User: The target is the ribonuclease P protein component from Peptococcaceae bacterium.

Target sequence: MGCFNILKKRRDFRKTYAGGKVVADGHLVIYYKANNLGISRFGFSVSKKVGCAVKRNKVRRILKEICRKNQEKFLNGRDYVIVSRPGIVGKSYQKVSEILLSNLRRLG

Starting nanobody, numbered sequentially along the chain: QVQLVESGGGSVQAGGSLRLSCAASGVTGSILDMGWFRQAPGKQREFVAAINFDIDFTYYADSVKGRFTITRDNAKNTMYLQMDSLKPEDTAVYYCNALILSRSGRVGNYWGQGTQVTVSS

Predicted complex (target, then binder):
């Protein structure tokens, strides 16, 4: 059980969006970029089309927990920003986990 | 076929304003991001501003923050760059860029032809 590092600064989100790689489907977009920190950091954003702030915060918490429990499946030394798309609405934790982990197979 | 068409470039005196537009056509999937890059003679292409379409999140290079504003037209696949307080250092060819998720699930990276912005003293 290792440390789970959150991407907090708006400038780091910007750098990940602007200069990184992308995998996506109808549910999620994963932006990621190498960093020089020797650790991976995770940022989360949720589309306004998912719903109200309560629903968006719930989705954010689910994604955060999935990433925390599955850190070994991510490439190390990367900043990740995970953006939820409207297709995520109404899905269980298990289904969201399957979707997210499926996208990780396309990381390069 | 996806095409990005820029408009609104031109010449202006320092302190002036210009508004660039970029229209995307031929899009059969989802636009993830649209943005602007620029390239001055003898320099590498650099990021200027972008908008993430899923979260309506705008972000800017430090050199233009507070002077440039990016917006989009929700009814069209069009974005705008309002450029205020222009400086000679802003002189460049400005390129529209889009990241588009196709219906087949691939993310494509598309570029416009560019529009010249010239700011004179």
């Amino acid at each position: 059980m290792g440390c789970f590092n959150i991407l907090k600064k708006r400038r780091d989100f910007r750098k990940t969006y602007a200069g990184g790689k992308v995998v996506a489907d109808g549910h999620l977009v994963i932006y990621y970029k190498a960093n020089n920190l020797g650790i991976s950091r995770f940022g989360f954003s949720v589309s306004k089309k998912v719903g109200c702030a309560v629903k968006r915060n719930k989705v954010r918490r689910i994604l955060k927990e999935i990433c925390r429990k599955n850190q070994e499946k991510f490439l190390n030394g990367r900043d990740y920003v995970i953006v939820s798309r409207p297709g995520i609405v109404g899905k269980s934790y298990q289904k969201v986990s399957e979707i997210l982990l499926s996208n990780l197979r396309r990381l390069g | 076929q996806v095409q990005l068409v820029e408009s609104g470039g031109g010449s202006v005196q320092a302190g002036g304003s210009l508004r660039l537009s970029c229209a995307a056509s031929g899009v059969t999937g989802s636009i993830l991001d649209m943005g602007w890059f620029r390239q001055a003679p003898g320099k590498q292409r650099e990021f200027v501003a972008a908008i993430n379409f899923d979260i309506d999140f705008t972000y800017y290079a430090d050199s233009v923050k507070g002077r440039f504003t990016i917006t989009r037209d929700n009814a069209k696949n069009t974005m705008y760059l309002q450029m205020d307080s222009l400086k000679p250092e802003d002189t460049a060819v400005y390129y529209c860029n889009a990241l588009i998720l196709s219906r087949s699930g691939r993310v494509g990276n598309y570029w416009g032809q560019g529009t010249q912005v010239t700011v004179s003293s």

Advisor: All structures and binding outcomes here come from computation, not measurement.

User: What happens with aspartate 33 to serine in the binder's CDR1, plus isoleucine 55 to lysine in CDR2?

Advisor: The pair is predicted to bind far worse than the starting design. Asp33 hydrogen-bonds to the target's Tyr31 and Ile55 rests against its Ser45 and Val46, whereas the variant has no reliable placement. Lysine may be unwelcome near the target's basic residues, but either edit could be responsible.

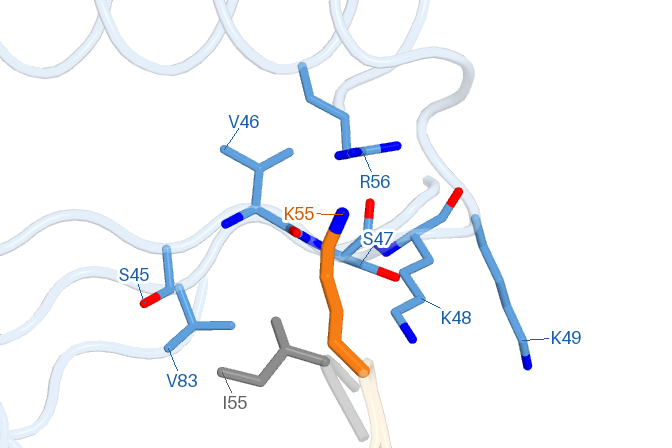
Isoleucine 55 to lysine, overlaid on the earlier pose near the target's Ser45, Val46 and Lys48, with the old side chain gray, the new one orange and target residues blue. Here and below, any dashes link polar atoms that lie close in one sampled model; the text goes by what most predictions agree on, which may be fewer bonds.

User: And serine 30 to alanine in CDR1, with aspartate 54 to tyrosine in CDR2?

Advisor: This ranks far worse, and the binding position becomes uncertain. Both original residues engage the target's Arg85, Ser30 by a hydrogen bond and Asp54 by a salt bridge. Removing the hydroxyl and the negative charge together plausibly leaves that arginine without a good partner.

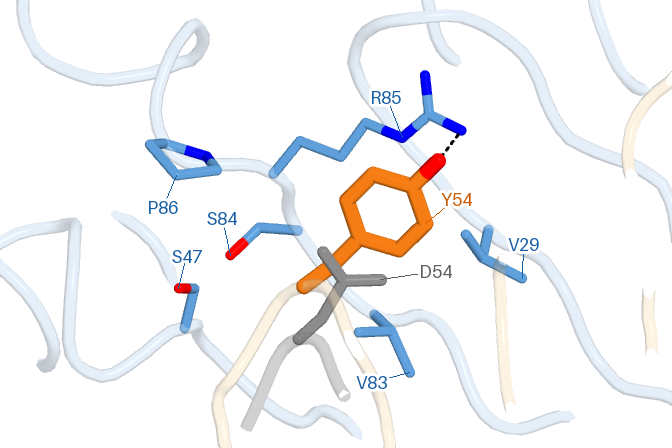
Aspartate 54 to tyrosine beside the target's Ser47 and Arg85.

User: What about serine 30 to tyrosine, with tyrosine 59 to glutamate in CDR2?

Advisor: The predicted effect is strongly negative, with no dependable pose. The binder's Tyr59 lies against the target's Arg14, Tyr17 and Ala18, and glutamate offers no comparable flat surface. Ser30's hydrogen bond to the target's Arg85 is also at stake, so the cause is unresolved.

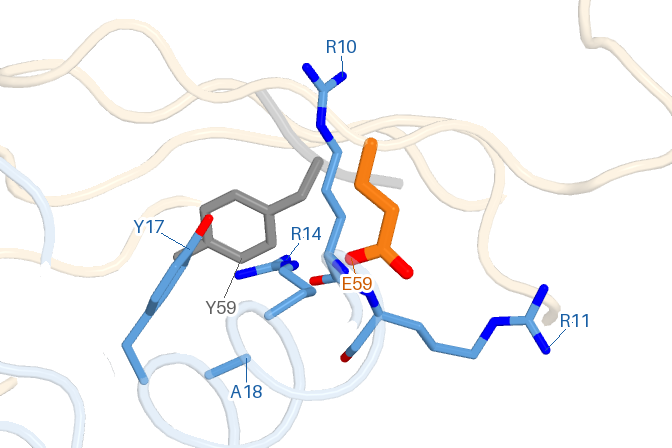
Tyrosine 59 to glutamate near the target's Arg14, Tyr17 and Ala18.

User: Suppose leucine 32 to tyrosine, in CDR1, accompanies aspartate 54 to tyrosine?

Advisor: That combination is computed to be highly unfavorable, and its placement is unclear. Leu32 makes a hydrophobic contact with the target's Val29, where a ring may be too bulky. The charge that pairs with the target's Arg85 is gone too, and might alone explain the result.

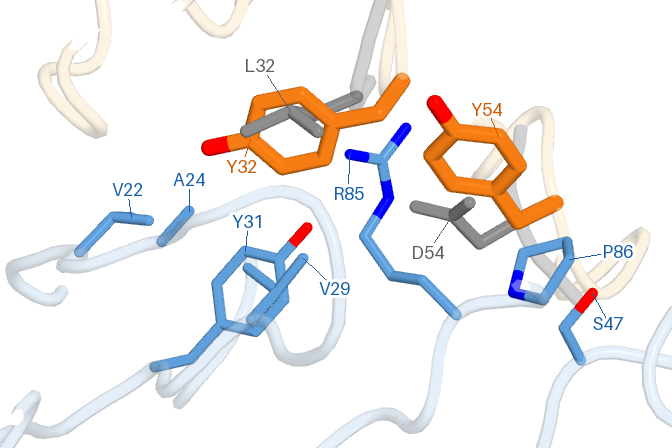
Leucine 32 to tyrosine and aspartate 54 to tyrosine, overlaid on the earlier pose near the target's Val29 and Arg85.

User: How does phenylalanine 57 to leucine, in CDR2, do alone?

Advisor: It ranks worse, so the starting design remains the best design so far. Phe57 sits against the target's Arg10 and Tyr17, while the leucine variant cannot be placed with confidence. Aromatic rings pair well with both arginine and tyrosine, which suggests that hydrophobicity alone is insufficient here.

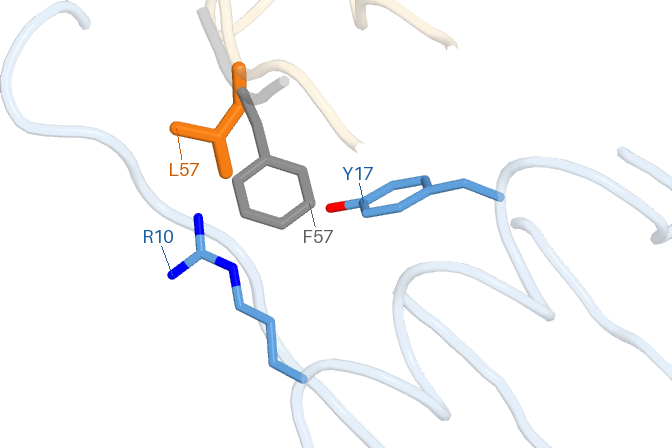
Phenylalanine 57 to leucine beside the target's Arg10 and Tyr17.

User: What about aspartate 33 to tyrosine with isoleucine 55 to methionine?

Advisor: This is predicted to bind far better, and both edits carry forward. Residue 33 trades its hydrogen bond to the target's Tyr31 for packing against Tyr17 and Ala18. Met55 keeps the target's Ser45 and Val46 and also reaches Val83. Elsewhere, the binder's Leu99 gains the target's Val22, while Tyr59 leaves Ala18. Broader nonpolar contact may explain the gain, though neither edit is tested alone.

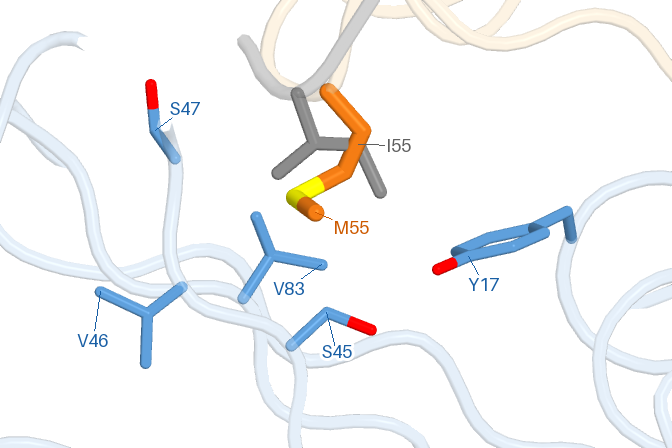
Isoleucine 55 to methionine among the target's Ser45, Val46 and Val83.

User: From there, what do leucine 32 to glycine and, in CDR3, leucine 101 to phenylalanine do?

Advisor: They rank far worse than the best design so far, leaving no convincing pose. Glycine has no side chain to cover the target's Val29, and phenylalanine may fit poorly where Leu101 meets the target's Ala24 and Asp25. Their effects cannot be separated.

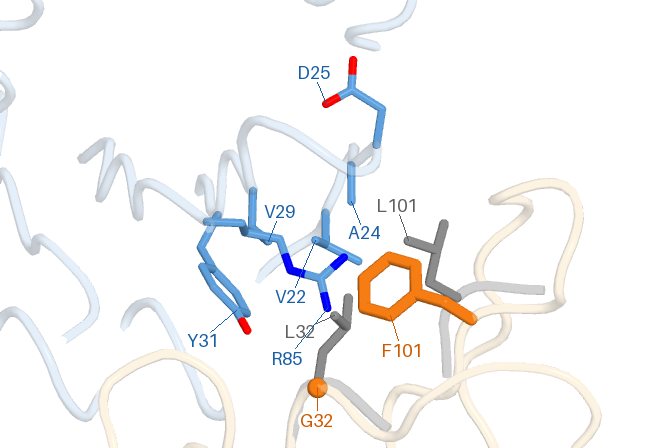
Leucine 101 to phenylalanine and leucine 32 to glycine, overlaid on the earlier pose near the target's Ala24, Asp25 and Val29.

User: And serine 30 to tyrosine with leucine 101 to glutamine?

Advisor: These are computed to be very unfavorable, again without a trustworthy pose. Ser30 only grazes the target's Arg85 at this stage, so tyrosine has little contact to lose but could crowd the site. Glutamine puts a polar amide where leucine covers the target's Ala24 and Asp25.

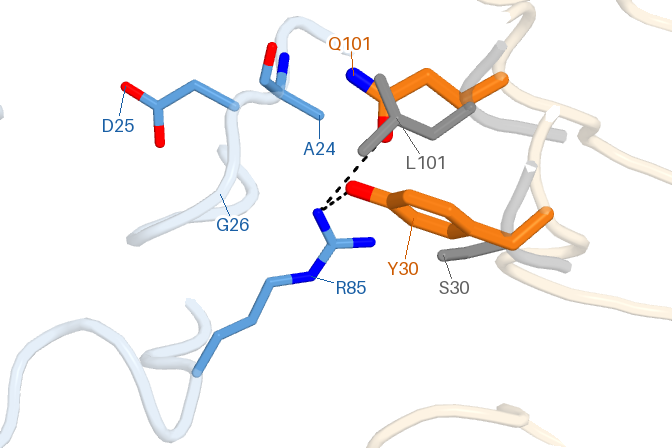
Leucine 101 to glutamine and serine 30 to tyrosine near the target's Ala24, Asp25 and Arg85.

User: What comes of serine 30 to glycine, with leucine 99 to methionine in CDR3?

Advisor: The variant is predicted to bind much worse. Gly30 loses the faint contact with the target's Arg85. Met99 keeps the target's Val22 but not its Tyr31, and the binder's Leu101 slips off Asp25. These modest losses do not clearly explain so large a drop.

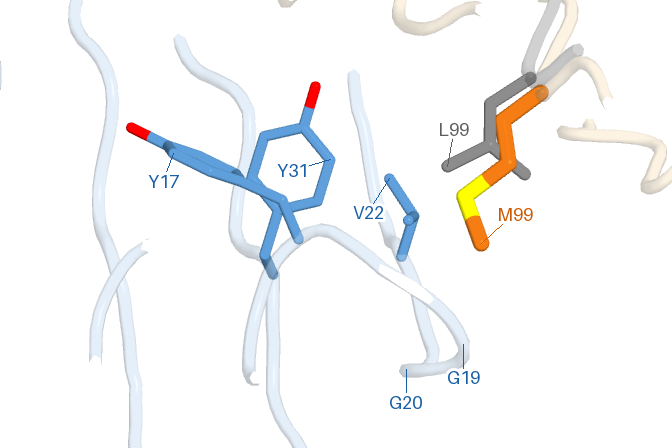
Leucine 99 to methionine near the target's Val22 and Tyr31.

User: How about tyrosine 33 to valine and leucine 99 to valine?

Advisor: The predicted effect is negative, and large. Val33 touches the target's Tyr31 instead of Tyr17 and Ala18, while Val99 loses Tyr31 and scarcely reaches Val22. The shorter side chains probably leave this part of the interface underfilled.

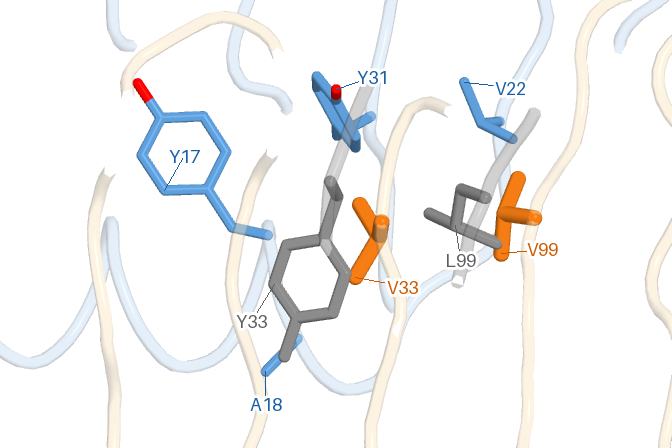
Tyrosine 33 to valine and leucine 99 to valine near the target's Tyr17, Ala18, Val22 and Tyr31.

User: What about asparagine 52 to tryptophan and aspartate 54 to serine, both in CDR2?

Advisor: Together they rank far worse, and no pose is well supported. Asn52 hydrogen-bonds to the target's Tyr31, in a space that tryptophan may overfill. Serine, meanwhile, cannot replace Asp54's salt bridge to the target's Arg85.

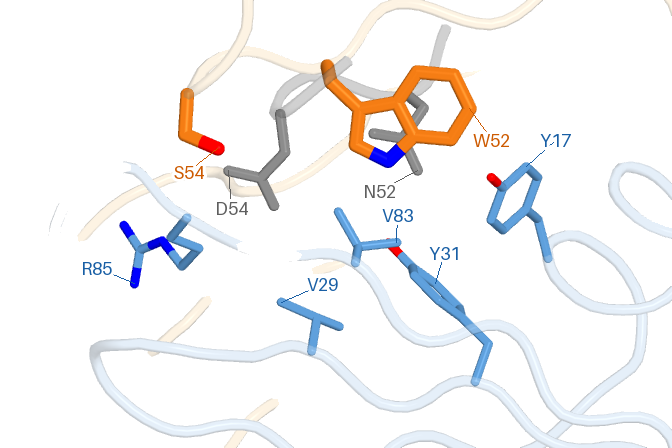
Aspartate 54 to serine and asparagine 52 to tryptophan near the target's Tyr31 and Arg85.

User: Does serine 30 to asparagine matter by itself?

Advisor: It is predicted to bind worse. Both side chains only brush the target's Arg85, so the contacts do not explain the difference.

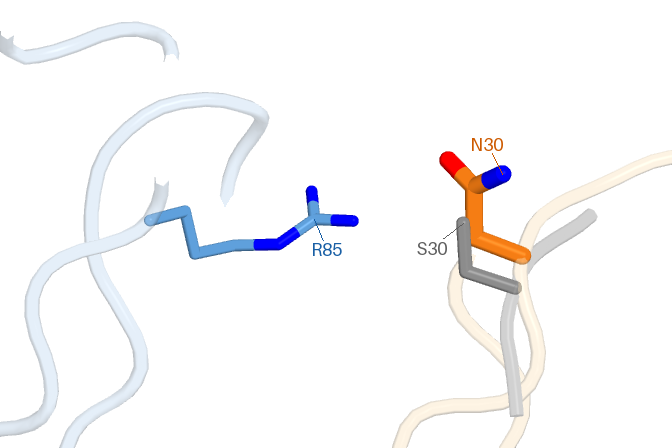
Serine 30 to asparagine beside the target's Arg85.

User: What does valine 107 to tryptophan do in CDR3?

Advisor: It is computed to be strongly unfavorable. Val107 touches the target's Val22, and tryptophan extends this to Val23 and Ala24. The binder's Tyr59 also regains the target's Ala18, but Leu101 loses Ala24 and Tyr33 loses Tyr17. The large ring seems to gain its contacts by displacing more useful ones.

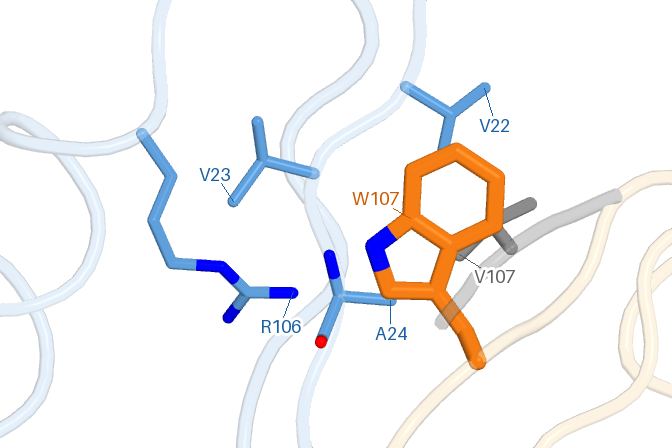
Valine 107 to tryptophan against the target's Val22, Val23 and Ala24.

User: And glycine 105 to asparagine, also in CDR3?

Advisor: This ranks better and becomes the best design so far. The backbone hydrogen bond to the target's Arg106 persists, and the new side chain settles against the target's Asp25. A small polar group plausibly suits that charged neighbor, adding contact without costing any.

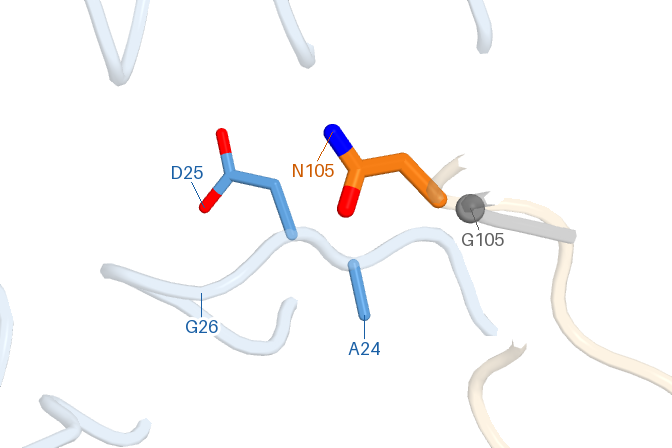
Glycine 105 to asparagine near the target's Ala24, Asp25 and Gly26.

User: What follows from methionine 55 to valine with leucine 99 to arginine?

Advisor: The predicted effect is positive, and both edits are kept. Val55 holds the target's Ser45, Val46 and Ser47 but gives up Val83. Leu99 has only a light hold on the target's Val22 and Tyr31, whereas Arg99 lies against Val22 and hydrogen-bonds to the backbone of Ala18 and Gly20. Arginine's length and hydrogen-bond donors may suit those backbone carbonyls.

The binder's Asp56 also gains a salt bridge to the target's Lys48, and Phe57 adds Phe13 and Arg14. In exchange, the binder's Phe47, Asn52 and Tyr59 lose the target's Ala18, Tyr31 and Tyr17, respectively. The credit belongs to the pair.

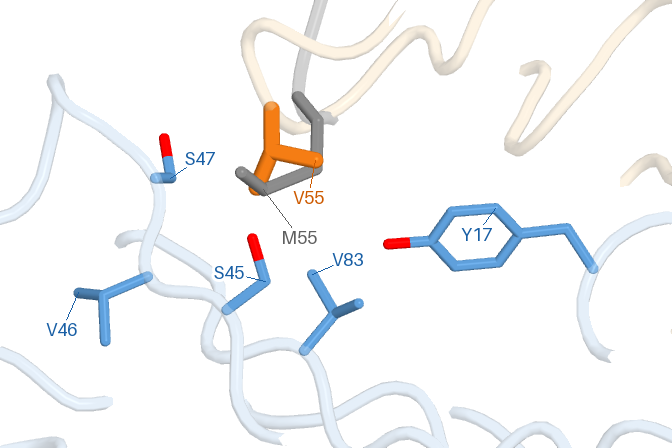
Methionine 55 to valine near the target's Ser45, Val46, Ser47 and Val83.

User: How do serine 30 to glutamate and, in CDR2, threonine 58 to arginine compare?

Advisor: They rank about the same as the best design so far, and are not kept. Glu30 turns a hydrogen bond with the target's Arg85 into a salt bridge, but residue 58 loses its backbone bond to the target's Arg10. The binder's Val55 comes off the target's Ser45 to Ser47, while Phe47, Asp54 and Tyr59 gain contacts. The gains and losses may cancel.

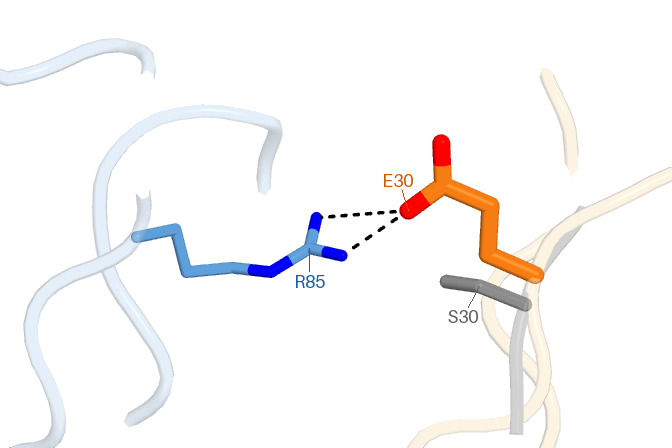
Serine 30 to glutamate beside the target's Arg85.

User: What about phenylalanine 53 to leucine in CDR2?

Advisor: The predicted effect is neutral, so Phe53 stays. Neither side chain has a lasting contact with the target, which probably explains the tolerance, although some surrounding contacts shift.

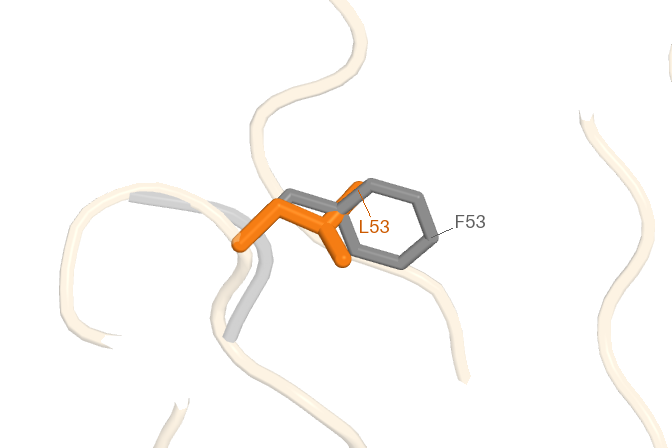
Phenylalanine 53 to leucine, with no target residue close enough to be drawn.

User: And aspartate 54 to serine with leucine 101 to alanine?

Advisor: This is predicted to bind worse. Ser54 keeps the backbone hydrogen bond to the target's Ser47 but loses Arg85, and Ala101 no longer reaches the target's Ala24 or Asp25. The binder's Asp56 and Phe57 lose contacts too, while Phe37 and Tyr59 gain some. Either shortened side chain could account for the decline.

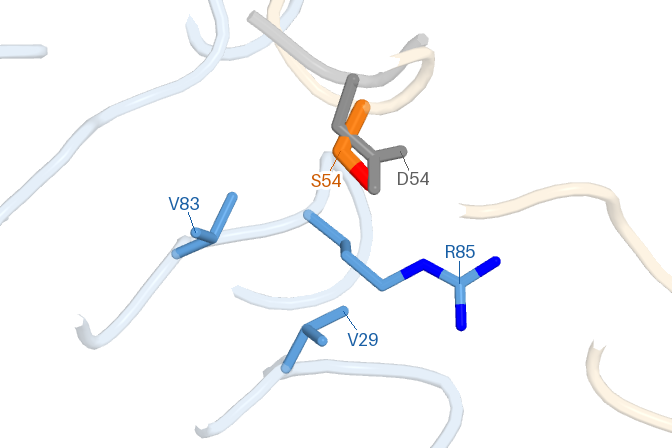
Aspartate 54 to serine near the target's Val29, Val83 and Arg85.

User: What does threonine 58 to arginine do alone?

Advisor: It is computed to make little difference, and is not kept. Either residue bonds to the target's Arg10 through its backbone, so the side chain may matter little. The binder's Asp56 and Phe57 lose contacts, while Phe47 and Tyr59 gain others.

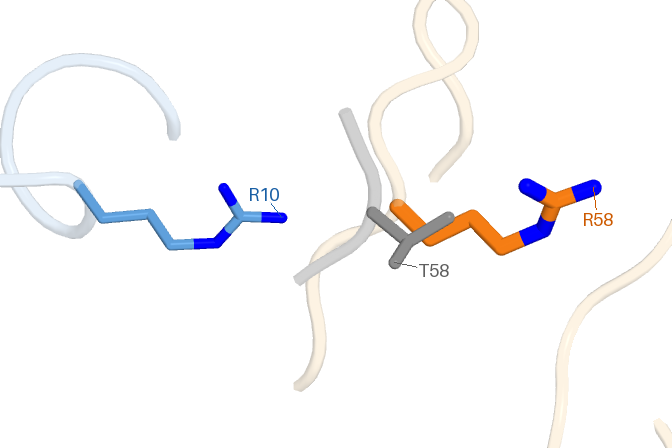
Threonine 58 to arginine beside the target's Arg10.

User: Which design is best overall?

Advisor: It is the one from the round pairing Val55 with Arg99, which also carries Tyr33 and Asn105. It ranks far better than the start, and its predicted interface is confident.

Final sequence: QVQLVESGGGSVQAGGSLRLSCAASGVTGSILYMGWFRQAPGKQREFVAAINFDVDFTYYADSVKGRFTITRDNAKNTMYLQMDSLKPEDTAVYYCNARILSRSNRVGNYWGQGTQVTVSS

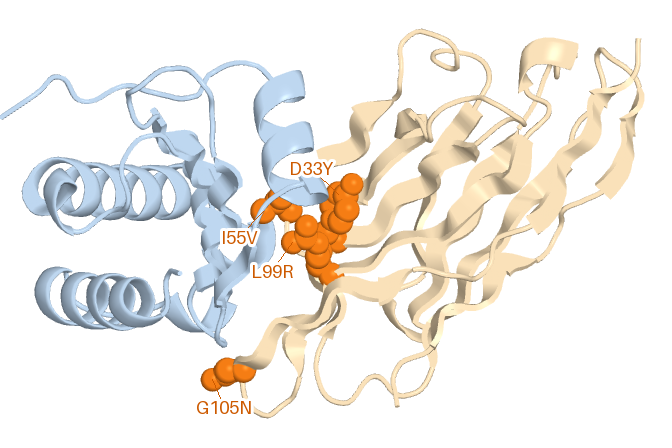
The whole final complex, with the target pale blue, the binder pale orange and side chains that differ from the start as orange spheres.

User: What does this target want from a binder?

Advisor: The predictions favor aromatic side chains along the target's helix from Arg10 to Ala18, supplied by the binder's Tyr33, Phe57 and Tyr59. The evidence is cleanest for Phe57, where leucine alone ranks worse. They also favor acidic partners for the target's basic residues, Asp54 for Arg85 and Asp56 for Lys48, although Asp54 is only replaced alongside other edits and Asp56 is untested.

Aliphatic side chains of modest size suit the rest: the binder's Leu32 on the target's Val29, Val55 on Ser45 to Ser47, Leu101 on Ala24 and Asp25, and Val107 on Val22. The binder's Arg99 reaches the target's backbone at Ala18 and Gly20, and its Asn105 adds a polar neighbor for Asp25. Serine suits binder position 30, while positions 53 and 58 tolerate the edits tried.

The predictions argue against tryptophan at binder position 107, asparagine at 30 and losing the ring at 57. Less certainly, because the edits come in pairs, they disfavor removing the charge at 54, shrinking 32, 33 or 101, and placing bulky rings at 30, 32 or 52.